Designing a nanobody against signal recognition particle 19 kDa protein

The target is signal recognition particle 19 kDa protein from Ignisphaera, possibly a single domain of it: MSKEVREREYVVWPQYFDCDLSRKYGRKVSRELCVSKPSIKEIELACLELGFECRVNDSKLYPRSWFVTRGCVYIRCNTSKSSLLKLLAKKLQEIRQKRGAK

The starting nanobody, numbered sequentially rather than by an antibody scheme: EVQLVESGGGLVQAGGSLRLFCAASGFTISNFDMAWLRQAPGKRREWVALIEIDGSTYYADSVKDRFTISRDNAKNTVSLQMNSLKPEDTAIYFCARLGNGVRSLWGQGTQVTVSS

All structures and binding effects described here are computed predictions, and none has been measured.

1. What happens with the replacement Leu98Thr in the binder's CDR3? It brings a large predicted loss against the template, meaning the best design so far, here the starting nanobody. Leu98 rests against the target's helical residues Lys41, Glu44, Leu45 and Leu48. The variant cannot be placed reliably on the target, but smaller, more polar threonine probably covers this surface less well.

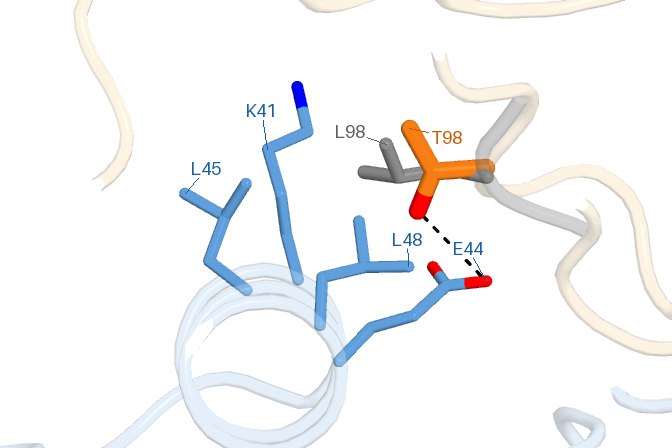
Leu98Thr beside target Lys41, Glu44, Leu45 and Leu48, with the old side chain gray, the new one orange and target residues blue. Here and below, any dashes link polar atoms that lie close in one sampled model; the text counts only contacts that most of the models share.

2. How does CDR3 respond to Gly99Thr/Arg103Pro? The calculation strongly disfavors the pair. In the template, the backbone of Gly99 hydrogen-bonds to target Glu44, and Arg103 forms a salt bridge with target Glu53. Threonine adds bulk, while proline removes a charge and restricts the backbone. No dependable binding arrangement emerges, and either replacement could be responsible.

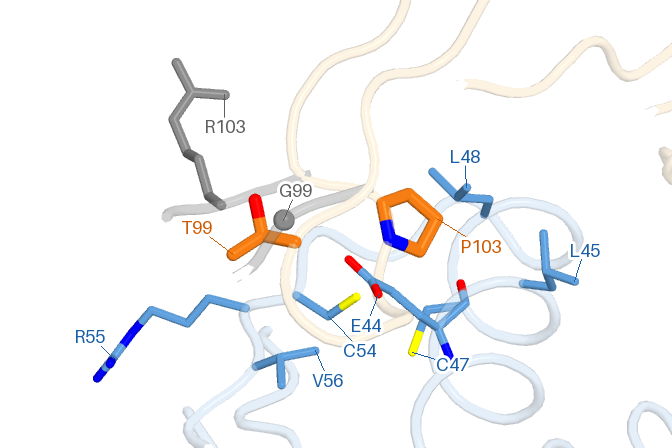
Gly99Thr/Arg103Pro laid onto the template's pose, near target Glu44, Leu48, Cys54 and Val56.

3. Can glutamine stand in for glutamate in CDR2, as Glu52Gln? The modelled interaction gets weaker. Binder Glu52 lies against target Lys41 and forms a salt bridge with it. Glutamine has nearly the same shape but no charge, so the charge appears to matter, although the variant's position is too uncertain to show its contacts.

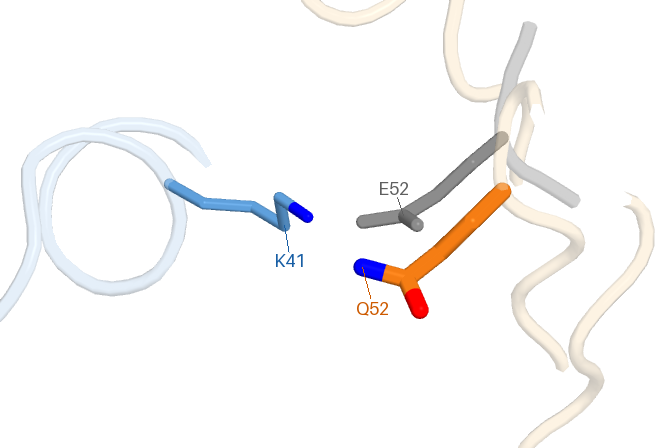
Glu52Gln with target Lys41.

4. What does Gly99Arg do on its own? The result is a large predicted loss, with no reliable placement of the nanobody. Arginine might seem a natural partner for target Glu44, but the template reaches that residue through the backbone of Gly99. Adding a long side chain may crowd the loop or change its shape.

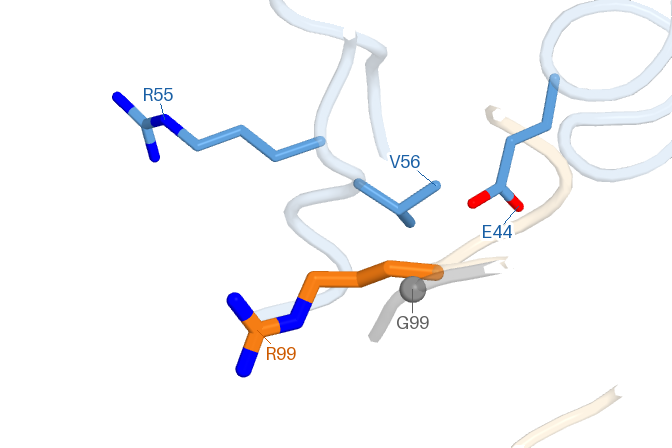
Gly99Arg laid onto the template's pose, near target Glu44, Arg55 and Val56.

5. What about introducing aspartates in CDR2 and CDR3, with Tyr59Asp/Ser104Asp? This variant is heavily disfavored by the calculation. Binder Tyr59 only grazes target Lys98, whereas Ser104 hydrogen-bonds to the backbone of Cys54 in a target strand. Aspartate at 104 would put negative charge near target Glu44 and Glu53, a plausible cost. With the binding geometry unresolved and Tyr59 also changed, that remains a guess.

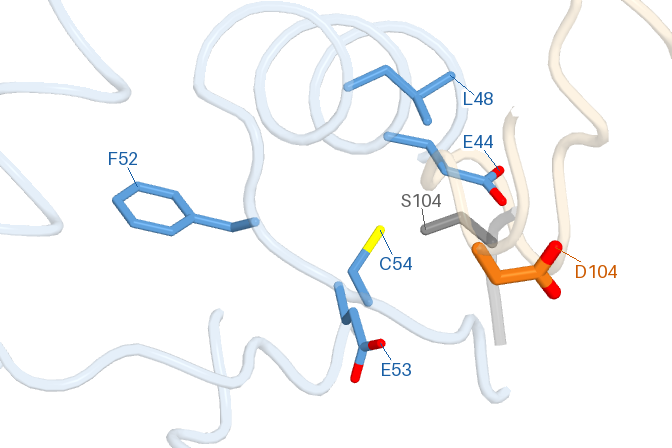
Ser104Asp laid onto the template's pose, near target Glu44, Phe52, Glu53 and Cys54.

6. How does a different CDR3 pairing, Gly99Leu/Arg103Thr, fare? The modelled interaction gets much weaker. Threonine cannot reproduce the salt bridge from Arg103 to target Glu53, and leucine adds bulk where Gly99 meets target Glu44. The complex is again poorly defined. Because Arg103 changes together with Gly99, its own importance cannot be read from this result.

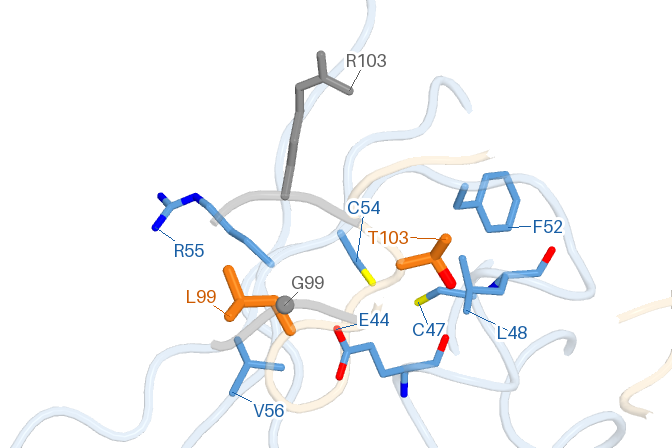
Gly99Leu/Arg103Thr laid onto the template's pose, near target Glu44, Leu48, Cys54 and Val56.

7. What follows from Tyr58Glu in CDR2? A large predicted gain, and this variant becomes the template. Tyrosine makes only glancing contact with target Arg99, while glutamate forms a salt bridge with it. This end of the target is rich in positive charge, including Lys98 and Lys102, which probably explains why an acidic side chain suits it.

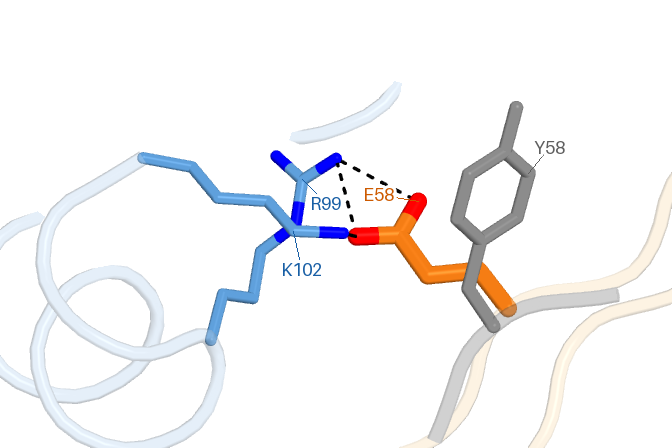
Tyr58Glu with target Arg99 and Lys102.

8. With Glu58 in place, how is Leu98Thr received? It is disfavored by the calculation. In this template, Leu98 touches target Lys41, Glu44 and Leu48, but threonine retains only Leu48. The salt bridge between binder Glu52 and target Lys41 also disappears. A shorter side chain here seems to loosen neighboring contacts as well as its own.

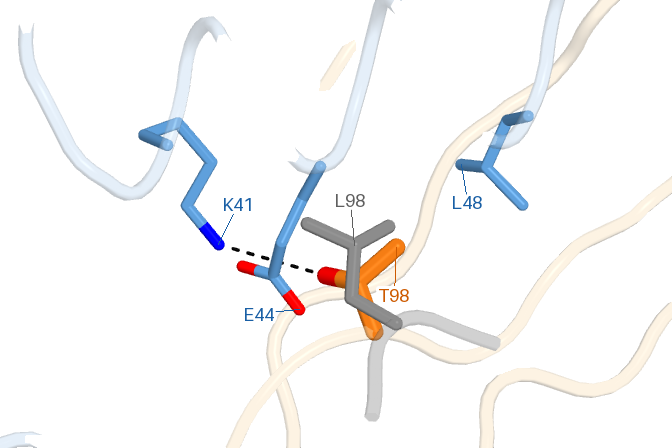
Leu98Thr with target Lys41, Glu44 and Leu48.

9. What if CDR1 trades an acid for an aromatic ring, with Asp33Tyr? The modelled interaction weakens. Binder Asp33 forms a salt bridge with target Lys41; tyrosine instead leans against that lysine and hydrogen-bonds to target Glu44. Binder Leu98 also shifts its contact from target Lys41 to Leu45. The new contacts apparently do not repay the lost charge pairing.

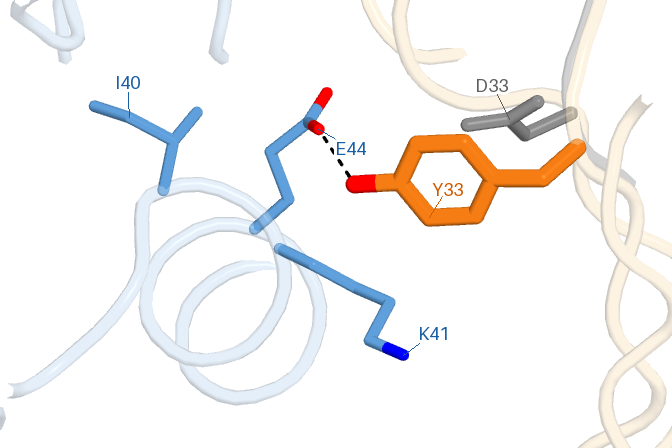
Asp33Tyr with target Ile40, Lys41 and Glu44.

10. How does a modest polar side chain do in CDR3, with Gly99Asn? The calculation returns a large predicted loss. Asparagine keeps the backbone hydrogen bond to target Glu44 and adds bonds to Glu44 and the backbone of target Cys54 and Val56. It also nestles against target Arg55 and Val56, while binder Leu98 gains contact with target Leu45. These contacts do not explain the loss; perhaps the loop needs glycine's backbone freedom.

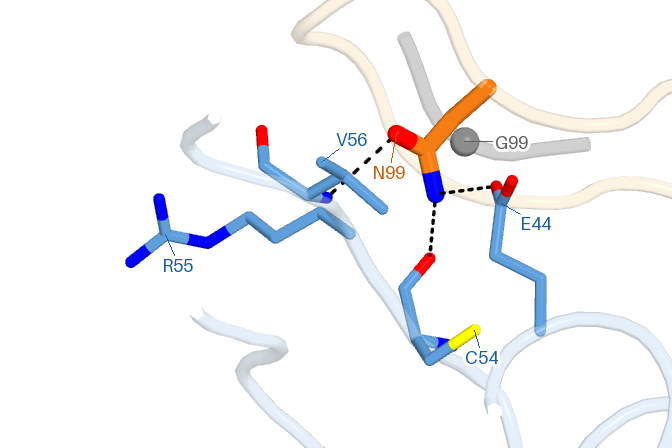
Gly99Asn with target Glu44, Cys54, Arg55 and Val56.

11. And asparagine one position earlier, Leu98Asn? It is strongly disfavored by the calculation, and the nanobody has no dependable position on the target. Leucine contacts target Lys41, Glu44 and Leu48, whereas asparagine offers a polar amide of broadly similar size. Taken with threonine, this suggests that position 98 needs a nonpolar surface.

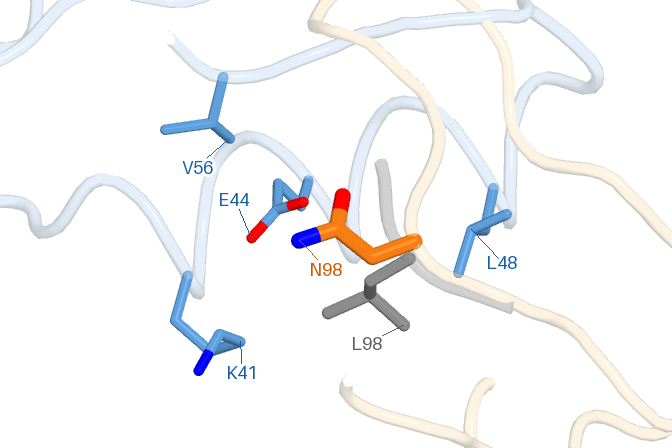
Leu98Asn laid onto the template's pose, near target Lys41, Glu44, Leu48 and Val56.

12. What does reversing a CDR2 charge with Glu52Lys do? The modelled interaction gets weaker. The salt bridge to target Lys41 disappears, and the new lysine finds no lasting partner. Binder Asp33 settles against Lys41, evidently without compensating. Both glutamine and lysine thus point to a preference for negative charge at position 52.

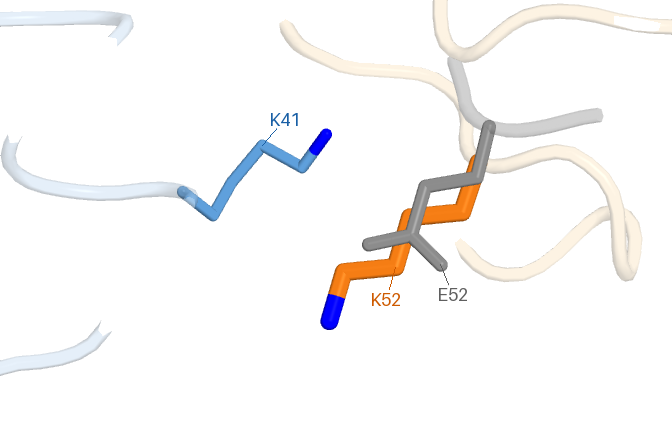
Glu52Lys with target Lys41.

13. What comes of enlarging a small CDR3 residue, with Ala96Val? A large predicted loss. Alanine sits snugly against target Leu48, yet the larger valine only brushes it. Binder Leu98 also loses contact with Leu48, and framework residues Leu37 and Trp106 lose contact with target Glu49 and Gly51, respectively. The extra bulk probably disturbs a closely fitted patch.

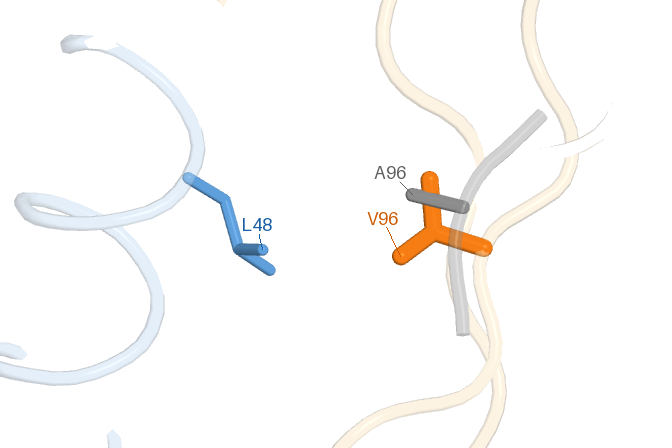
Ala96Val with target Leu48.

14. How does Val102Glu, further along CDR3, compare? It is favored by the calculation and becomes the template. Valine and glutamate both merely skim target Cys54 and Arg55, and binder Trp106 loses a contact with target Glu53. The contacts therefore do not explain the gain. Attraction to Arg55 is possible, but no salt bridge appears.

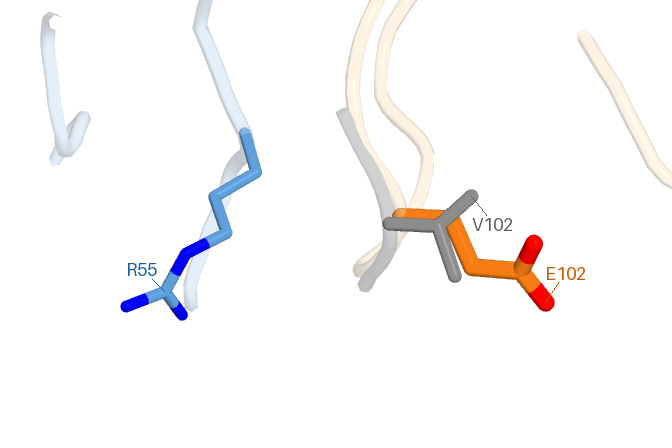
Val102Glu with target Arg55.

15. What is the effect of Leu98Ile/Asn100Ser in CDR3? The modelled interaction gets stronger, and both replacements pass into the template. Isoleucine keeps contact with target Glu44 and Leu48 but gives up Lys41. Asn100 has no consistent partner, whereas Ser100 makes a backbone-to-backbone hydrogen bond with target Val56. Retaining nonpolar bulk while engaging the strand may help, though neither replacement can be credited separately.

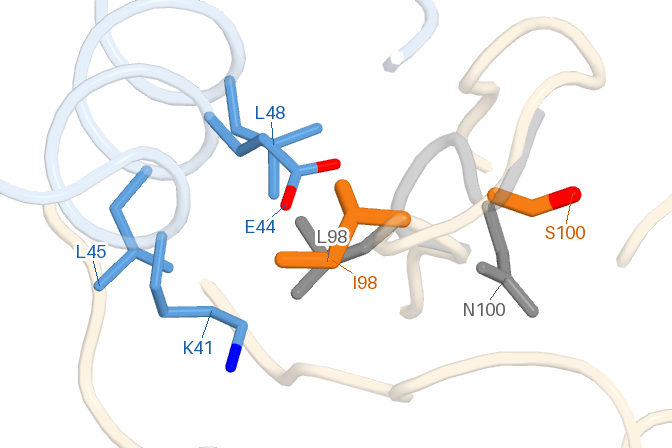
Leu98Ile/Asn100Ser, with target Lys41, Glu44, Leu45 and Leu48 drawn.

16. Where does Gly99Ser/Ser100Pro take this loop? To a large predicted loss, without a trustworthy binding arrangement. The template uses the backbones of Gly99 and Ser100 to bond with target Glu44 and Val56, respectively. Serine removes glycine's flexibility, and proline stiffens the chain and lacks a backbone hydrogen to donate. Either could upset the fit.

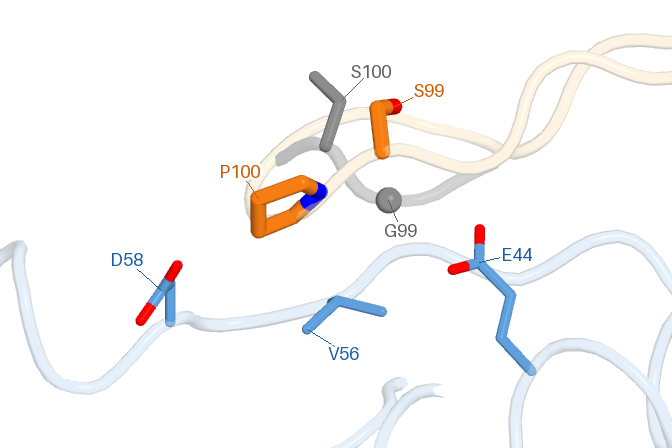
Gly99Ser/Ser100Pro, with target Glu44, Val56 and Asp58 drawn.

17. What happens at another CDR3 glycine, with Gly101Arg? The modelled interaction becomes far weaker. Gly101 lightly touches target Arg55 and Val56; arginine reaches a salt bridge with target Asp58 and a hydrogen bond with target Ser59. Binder Trp47 gains contact with target Lys98, and binder Asp33 moves away from the like-charged target Glu44. However, binder Arg45 and Asp61 lose their hydrogen bonds to the backbone of target Leu48 and Gly100. Those distant changes suggest a costly shift of the whole nanobody.

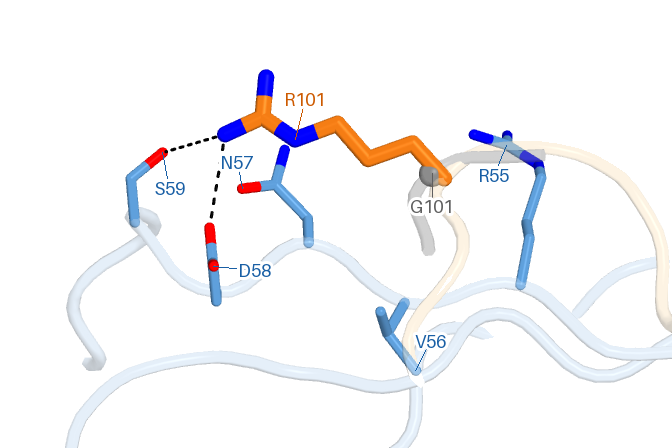
Gly101Arg with target Arg55, Val56, Asp58 and Ser59.

18. Does side-chain length matter in CDR3 with Glu102Asp? The shorter acid is disfavored by the calculation, so Glu102 stays. Both residues make only slight contact with target Cys54 and Arg55, leaving the difference unexplained. Negative charge alone is evidently not enough, and glutamate's reach or backbone preferences may contribute.

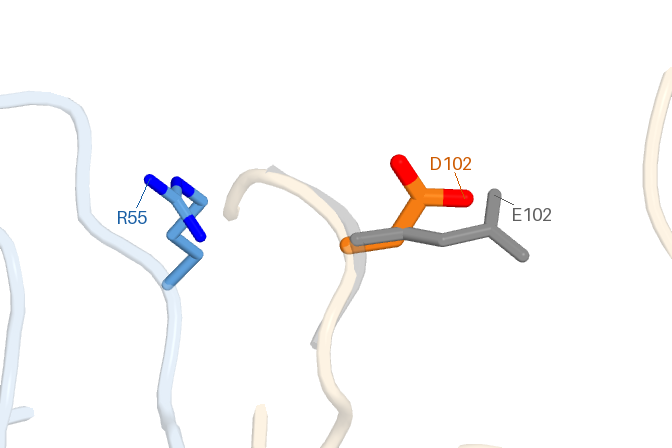
Glu102Asp with target Arg55.

The best design overall is variant 15, which carries Tyr58Glu/Leu98Ile/Asn100Ser/Val102Glu and shows a large predicted gain over the starting nanobody, with a confidently modelled interface: EVQLVESGGGLVQAGGSLRLFCAASGFTISNFDMAWLRQAPGKRREWVALIEIDGSTEYADSVKDRFTISRDNAKNTVSLQMNSLKPEDTAIYFCARIGSGERSLWGQGTQVTVSS

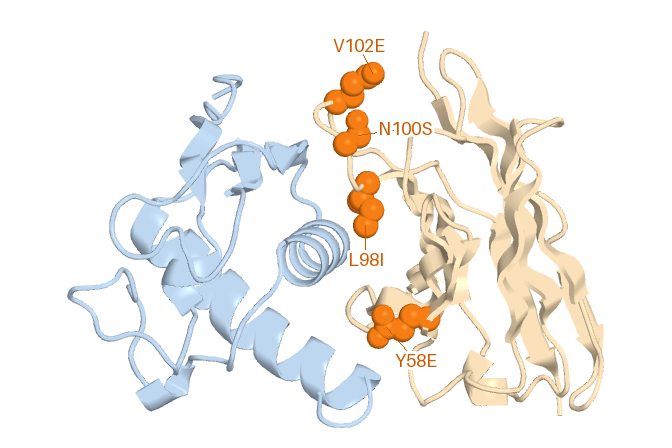
The final complex, with the target pale blue, the binder pale orange and side chains that differ from the start as orange spheres.

What, then, does this target want from a binder? The predictions favor a close nonpolar fit around target Leu48, supplied by binder Leu37, Ala96, Ile98 and Trp106. Position 96 does better with small alanine than with valine, and position 98 with a substantial hydrophobic side chain, leucine or isoleucine. Framework residues Arg45 and Trp47 extend this surface to target Glu49.

Around that patch, the predictions favor acids facing the target's positive charges: binder Asp33 and Glu52 at target Lys41, and binder Glu58 at target Arg99 and, in the final model, Lys102. Glutamate is also preferred at binder position 102, for less clear reasons. Binder Arg44, Glu46 and Arg103 pair with target Glu94, Lys98 and Glu53, respectively, although none is tested alone.

CDR3 also holds on through its backbone, with Gly99 bonding to target Glu44, Ser100 to target Val56 and Ser104 to target Cys54. The predictions favor keeping glycine at binder positions 99 and 101, and avoiding polar residues at 98, added bulk at 96 and removal of the acids facing target Lys41. Extra local contacts are no guarantee of a predicted gain, especially when they disturb the fit elsewhere.